# Side-chain swaps in a minibinder against ribonuclease P protein

The target was the protein component of ribonuclease P from Xanthomonadales.

Target sequence: MAPATFPRAARLLTPRDFARLRNASRRIGTRHLTAEVAVRDTGGARLGLAVSRRVSKSAVHRNRIKRIARDSFRRHRGTLPAVDILVIARGSADHEDNPSLHAEFVRLWQRIAALNAADATGTMRD

Starting binder: MSEEEKFLKIMDEKDSRLSAYFLAGVEEADEDDSDSWVRQFAKRFGFSDEEAKEMASAFKELKKQ

Here is the predicted structure of the unmutated complex.
């Protein structure tokens, strides 16, 4: 099995993309995470991450959260719809161990995939 | 509170989502592109040229963290 990848094209980073999120995103929450999610026309899912010093003053702790987020996204990207996702860590995320954070991200991806299924019910059929 | 953290707070006073967008850009944008990235961000979200200078400084400081 080929390893999962996180290519440059899967990264959410431009001001244009953030302006689109501001205008058109839906917000999804879990206990420790907030996500802004916007539908794309084409392409795969893209991920952006915001883990502020309000979550932790320790760069090591912030980087742990980011690493787990990227690893989980890489593993599950193929099951996600064509969406841009900005993940914002809540302060409580710093208090969770690695297995718990991994489980939290899996729950997040599942909720995002469920949104696309609901949206698809309105698609025209020929 | 650091100067870059004070600026993030000012962003959130304008729109509560802006500091998250800025942090996401700092995470992924190349430091060599930081001035261009910041200029585009400031223009799209309605920051002055003076605020963009502060923003560029904050970008570079946050990138080091």
């Amino acid at each position: 099995m080929a390893p999962a990848t996180f290519p440059r094209a899967a990264r959410l980073l431009t001001p244009r993309d953030f302006a689109r999120l501001r205008n058109a995103s839906r917000r999804i929450g879990t206990r420790h995470l907030t996500a802004e999610v916007a539908v794309r026309d084409t392409g795969g899912a893209r991920l952006g991450l915001a883990v502020s010093r309000r979550v932790s003053k320790s760069a090591v702790h912030r980087n742990r959260i980011k690493r787990i987020a990227r690893d989980s996204f890489r593993r599950h990207r193929g099951t996600l719809p064509a969406v841009d996702i900005l993940v914002i860590a809540r302060g409580s995320a710093d208090h969770e161990d690695n297995p718990s954070l991994h489980a939290e991200f899996v729950r997040l991806w599942q909720r995002i995939a469920a949104l696309n299924a609901a949206d698809a019910t309105g698609t025209m059929r020929d | 509170m650091s100067e870059e953290e004070k600026f993030l707070k000012i962003m959130d006073e304008k729109d509560s989502r802006l500091s998250a967008y800025f942090l996401a850009g700092v995470e992924e944008a190349d430091e060599d592109d930081s001035d261009s990235w910041v200029r585009q961000f400031a223009k799209r979200f309605g920051f002055s040229d003076e605020e963009a200078k502060e923003m560029a400084s904050a970008f570079k400081e946050l990138k080091k963290q």

All structures and binding effects here are computed estimates, and experiments would be needed to confirm them.

## L23Y + A29I

Binder L23, in helix 2, rested on target A50 and S52, while A29, in the following loop, had no lasting contact. The predicted verdict on this variant was an impaired binder.

Y23 kept both contacts and hydrogen-bonded to the backbone of target R53, and I29 reached target L13. These additions did not explain the loss, and the starting design stayed.

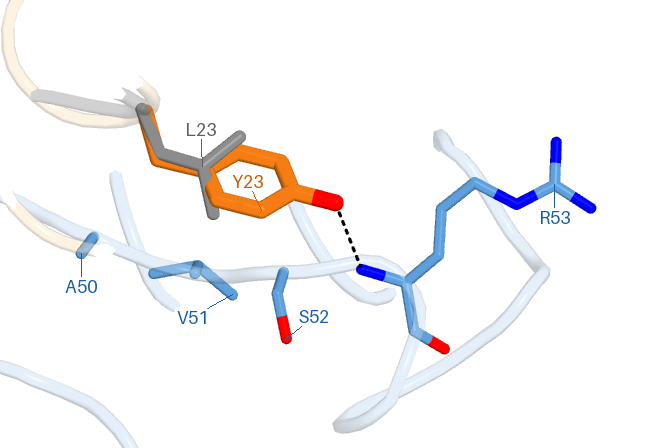
L23Y beside target A50, S52 and R53, with the old side chain gray, the new one orange and target residues blue. Dashes in these pictures mark polar contacts in a single prediction; the text follows the consensus of the predictions, so the two can differ.

## L23Y + Q65E

The same swap at L23 was paired with one at the binder's terminal Q65, which grazed target R53, A59 and R62. Under this pair, predicted affinity moved downward.

Y23 repeated its hydrogen bond, and E65 formed salt bridges with target R53 and R62. Exposed salt bridges often gain little because water competes for the charges, though the contacts left the decline unexplained.

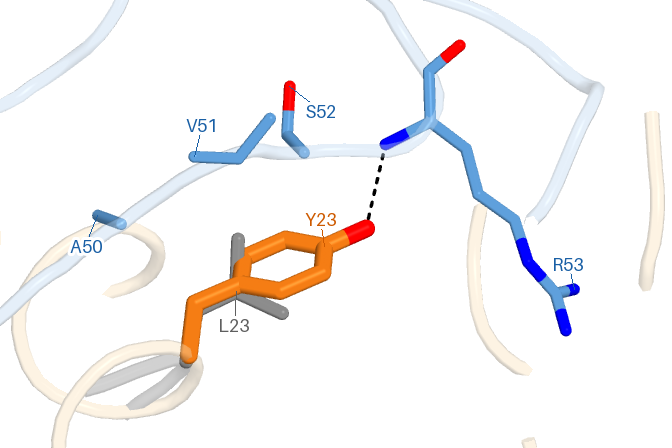
L23Y with target A50, V51, S52 and R53.

## E28A + R44E

Binder E28, in helix 2, touched target R11 and L13 and formed salt bridges with target R11 and R70. Binder R44, in helix 3, lay against target P15 and R16, close to the latter's positive charge. Following these swaps, modelled binding was enhanced, and this became the best design so far.

A28 kept contact with target R11 and L13, adding a backbone hydrogen bond to R11, while E44 lay against target P15 and A19. Binder D30 and D33 gained salt bridges to target R11 and R8, respectively. Relief of charge repulsion and a closer fit around the alanine were both plausible reasons, but neither swap was isolated.

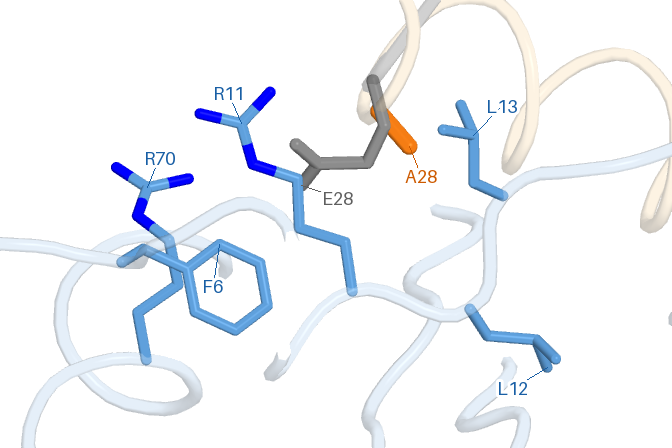
E28A among target R11, L12, L13 and R70.

## Y21L + A29V

Binder Y21, in helix 2, touched target F18, R22, E36 and L86, hydrogen-bonding to E36 and the backbone of R22. Binder A29 now brushed target L13. In silico, these swaps sharply lowered affinity relative to the best design so far.

The new leucine retained only target F18, and V29 still just brushed target L13. Leucine probably could not fill the space occupied by the longer, flat ring.

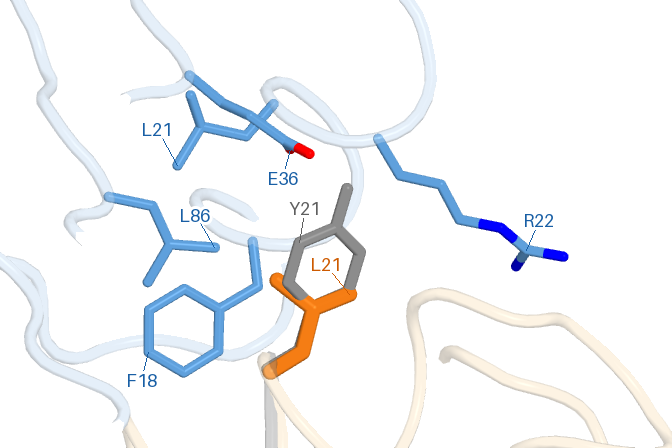
Y21L with target F18, L21, R22, E36 and L86.

## Y21L + D33N

The leucine swap at Y21 came with a change to binder D33, the helix 3 partner of target R8. This combination seemed to hurt predicted binding badly.

The leucine reached target F18, L21 and L86 but lost target R22 and E36. Neutral N33 let go of target R8, and binder A28 and D30 lost target R11. Two large setbacks sharing Y21L pointed toward position 21, although both had a second swap.

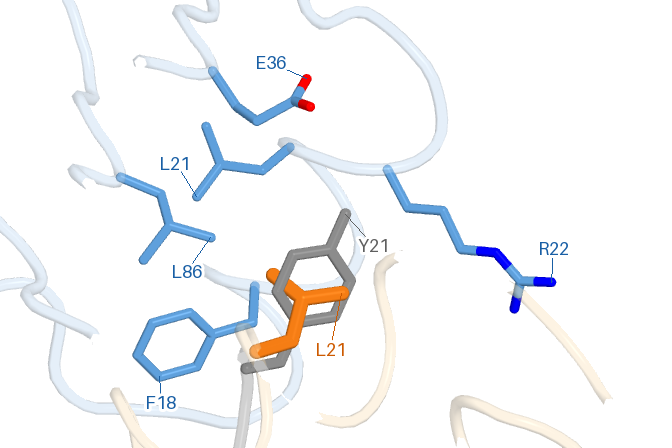
Y21L amid target F18, L21, R22, E36 and L86.

## D15N + D30V

Both aspartates sat in binder loops, D15 forming a salt bridge with target R22 and D30 with target R8 and R11. Replacing them made predicted binding weaker.

N15 had no persistent contact, and V30 only skimmed the two arginines. Removing negative charge beside this basic surface was a likely cost, though its division between the sites was unknown.

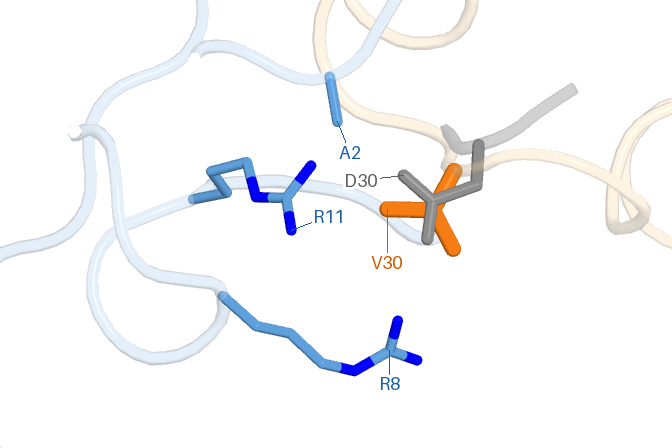
D30V near target R8 and R11.

## R17Q + W37F

Binder R17, in helix 2, touched target E36 and hydrogen-bonded to the backbone of target R22. Binder W37, in helix 3, covered target P15 and F18 and hydrogen-bonded to the backbone of target L13. The computed verdict was an impaired binder.

Q17 traded its backbone bond for one to target E36. F37 kept the nonpolar contacts but, lacking tryptophan's ring NH, lost the bond to target L13. Either loss could have mattered.

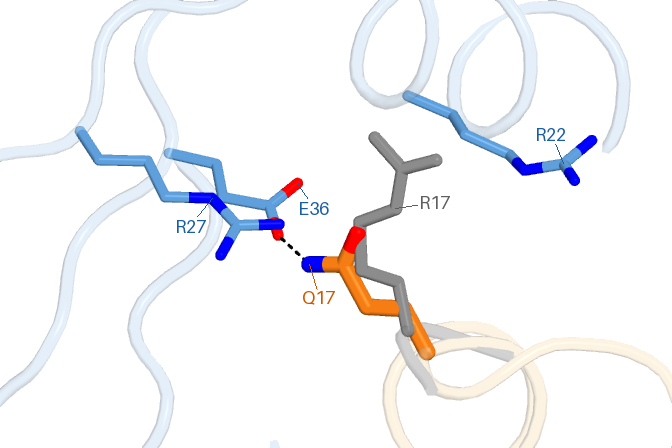
R17Q with target R22, R27 and E36.

## E5D + L23Y

Binder E5, in helix 1, formed a salt bridge with target R53, and binder L23 still rested on target A50 and S52. Under these swaps, modelled affinity moved downward.

D5 kept the charge but lost the contact, probably because aspartate is one carbon shorter. Y23 held the leucine's contacts without adding a hydrogen bond this time.

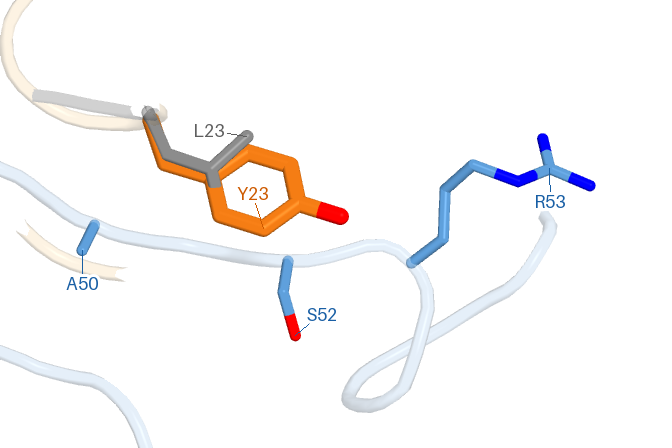
L23Y alongside target A50, S52 and R53.

## A20L + F45L

Binder A20, in helix 2, touched target I88, while F45, in helix 3, lay across target F18, A19 and R22. Following the swaps, predicted binding was greatly reduced.

L20 added target L86, but L45 retained only target R22. Binder Y21 lost target F18 while gaining target L21, and binder E5 lost target R53. Extra bulk at 20, shorter reach at 45, or both may have shifted the binder's seating.

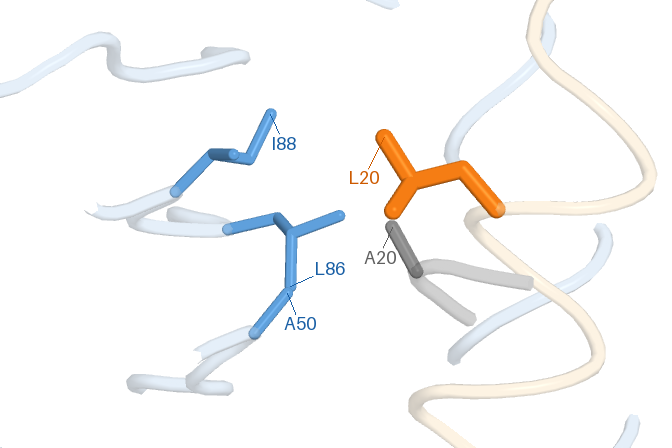
A20L near target A50, L86 and I88.

## E5R + F45Y

These swaps replaced binder E5, paired with target R53, and F45, spanning target F18, A19 and R22. In silico, they lowered affinity substantially.

R5 lost its partner, as suited two positive charges. Y45 kept target R22 and hydrogen-bonded to the backbone of target A19 but left target F18. Binder Y21 also lost its backbone bond to target R22. Accommodating the added hydroxyl may have displaced the ring and disturbed its neighbor.

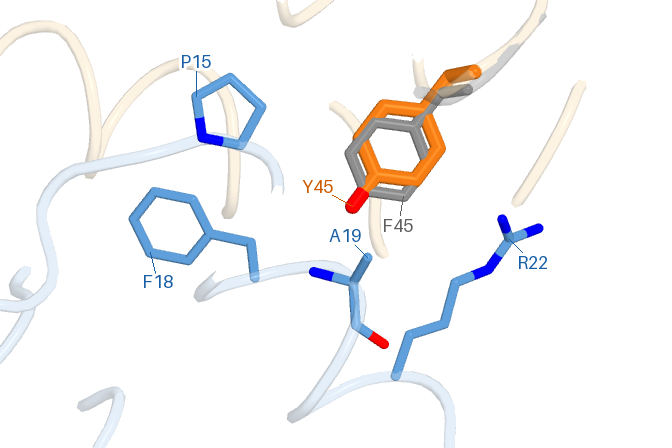
F45Y with target P15, F18, A19 and R22.

## A29S + F45M

Binder A29 only grazed target L13, whereas F45 had its nonpolar contacts with target F18, A19 and R22. The change seemed to do essentially nothing to predicted binding, so the best design so far stayed.

S29 remained peripheral, and M45 preserved all of phenylalanine's partners. A long, flexible, nonpolar side chain could apparently stand in for the ring.

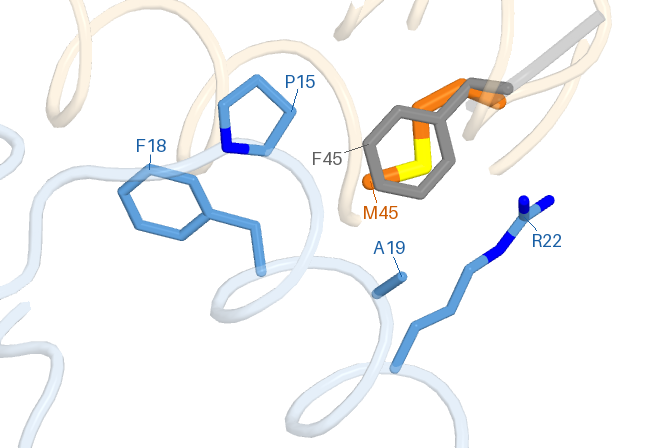
F45M beside target P15, F18, A19 and R22.

## D30S + E44Q

Binder D30 bridged target R8 and R11, and binder E44 lay against target P15 and A19. Neutralizing both made modelled binding little different, and neither swap was kept.

S30 lost its contacts, while Q44 retained the glutamate's. The bridges at 30 therefore looked dispensable, which cast suspicion on D15N, or on valine itself, in D15N + D30V. Any earlier benefit at 44 had more likely come from removing arginine than from adding an acid.

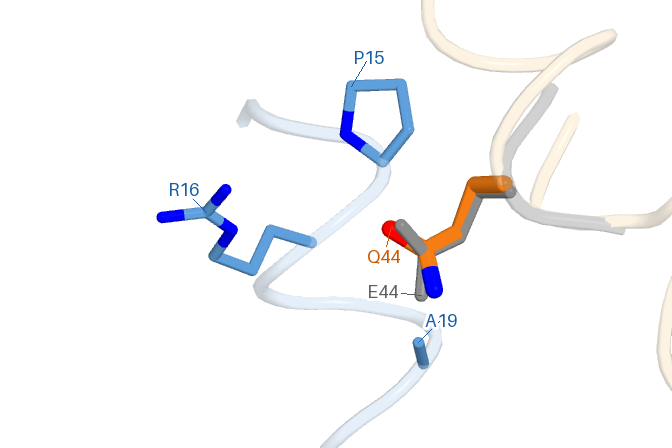
E44Q near target P15, R16 and A19.

## A24M + F45E

Binder A24, in helix 2, touched target F18, which binder F45 also covered along with target A19 and R22. The predicted verdict was a severely impaired binder.

M24 spread onto target L12, G48 and L86. E45 formed a salt bridge with target R22 but abandoned target F18 and A19, and binder D15 and Y21 both lost that arginine. The new ion pair may have diverted it at the expense of nonpolar coverage, although crowding by methionine was also possible.

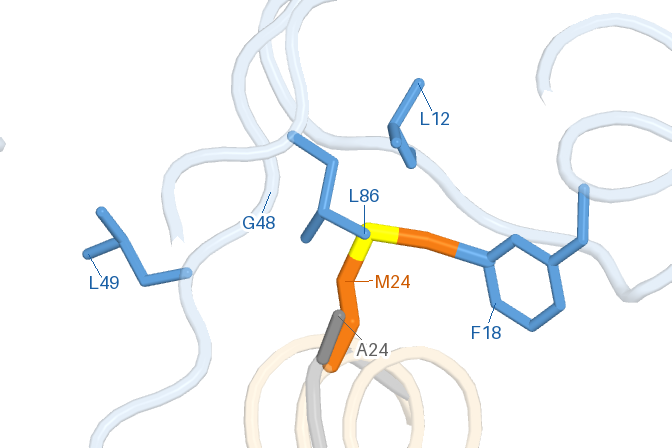
A24M among target L12, F18, G48 and L86.

## F7I + D33E

Binder F7, in helix 1, had no regular contact with the target, and binder D33 paired with target R8. Under these swaps, predicted affinity moved upward, making this the best design so far.

I7 stayed off the interface and E33 kept the same salt bridge, so the contacts did not explain the gain. Glutamate's longer reach and greater preference for helices might have helped, as might altered packing within the binder at 7.

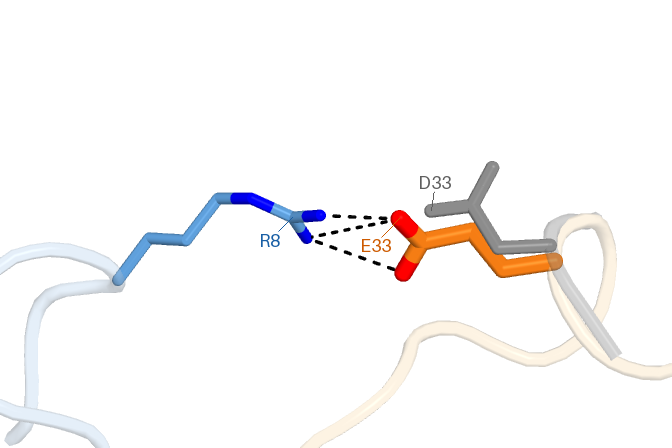
D33E with target R8.

## L23Y + Q40S

Binder L23 sat on target A50 and S52, and binder Q40, in helix 3, touched target P15. Following the swaps, computed binding was essentially unaltered, and neither was carried forward.

Y23 again hydrogen-bonded to the backbone of target R53, while binder E5 lost its salt bridge to that residue. S40 still reached target P15. Tyrosine at 23 thus appeared tolerable here, but it had brought no predicted gain in any pairing.

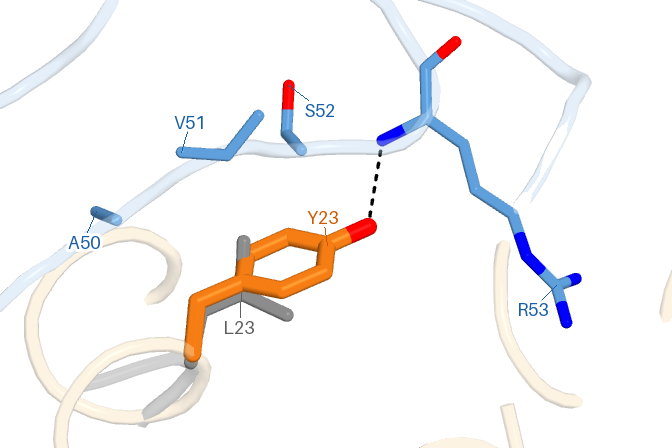
L23Y next to target A50, V51, S52 and R53.

## R17L + Y21F

Binder R17 hydrogen-bonded to the backbone of target R22, despite their like charges. Binder Y21 held target F18, R22, E36 and L86, with hydrogen bonds to R22 and E36. In silico, these swaps did not appreciably alter affinity, leaving the best design so far in place.

L17 touched target E36, and F21 retained target F18, R22 and L86. The hydrogen bonds from both positions disappeared. Set against the leucine variants, this suggested that the ring at 21 mattered more than its hydroxyl, though relief of repulsion at 17 could have masked a cost.

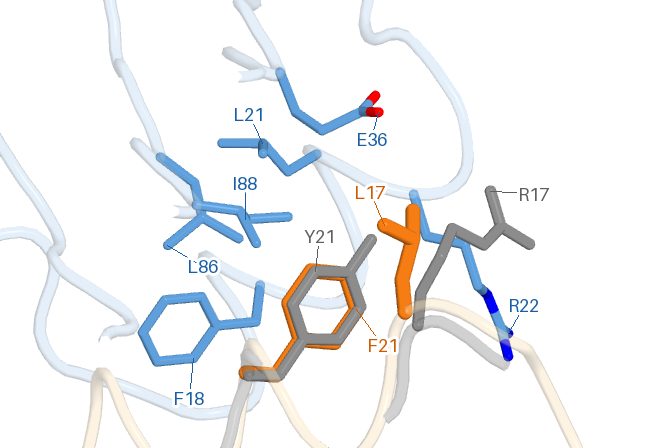
Y21F and R17L with target F18, R22, E36 and L86.

## D15N + F45Y

Binder D15 and F45 both met target R22, the former through a salt bridge and the latter while also covering target F18 and A19. The change seemed to hurt modelled binding and was not kept.

N15 lost its bridge. Y45 again left target F18 and bonded to the backbone of target A19, while binder Y21 lost its backbone bond to target R22. Binder R17 gained a salt bridge with target E36, evidently too little to compensate. Both swaps had already appeared in weaker predicted binders, so either could have contributed.

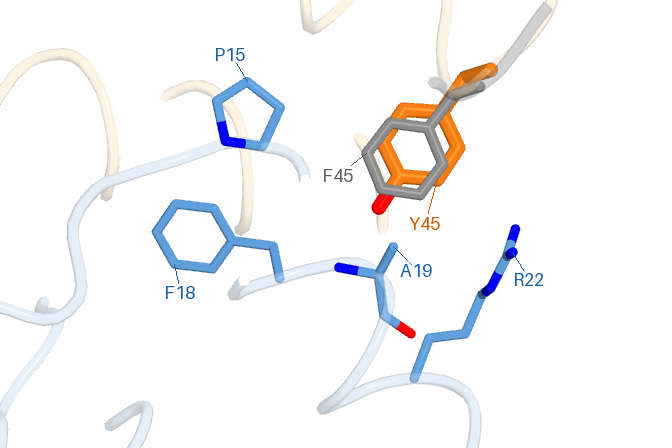
F45Y amid target P15, F18, A19 and R22.

## The final design

The best design overall carried F7I + E28A + D33E + R44E. It was predicted to bind far better than the start, with a confidently modelled interface.

Final binder: MSEEEKILKIMDEKDSRLSAYFLAGVEAADEDESDSWVRQFAKEFGFSDEEAKEMASAFKELKKQ

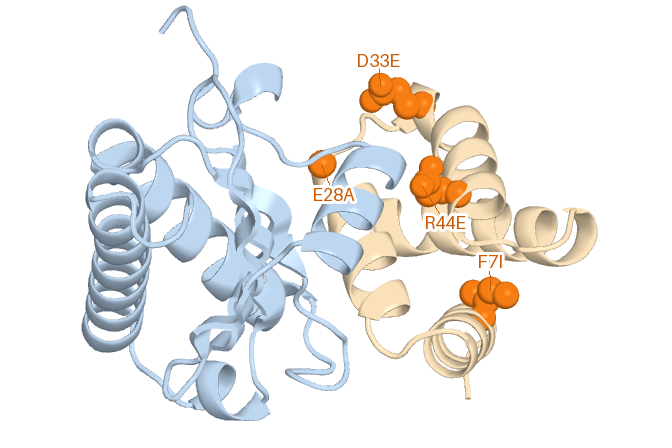
The whole final complex, with the target pale blue, the binder pale orange and side chains that differ from the start as orange spheres.

## What this target wants from a binder

The predictions favored nonpolar coverage around target F18 and R22, carried by binder helices 2 and 3. Position 21 suited an aromatic ring, either tyrosine or phenylalanine, and position 45 suited phenylalanine or methionine. The better designs also kept W37 against target P15 and F18, L23 against target A50 and S52, and small alanines at 20, 24 and 28.

Around that core, the predictions favored acids facing the target's basic residues: binder E5 with target R53, D15 with target R22, E33 with target R8, and the unvaried E27 with target K66 and R70. Charge seemed optional at 30, and position 44 accepted glutamate or glutamine.

Choices to avoid, judged only from paired swaps, were leucine at 21; leucine, tyrosine or glutamate at 45; bulk at 20 or 24; loss of the acid at 15; and arginine at 5 or 44, facing the target's own arginines. Extra hydrogen bonds and salt bridges did not reliably improve predicted binding, especially when coverage of target F18 was lost.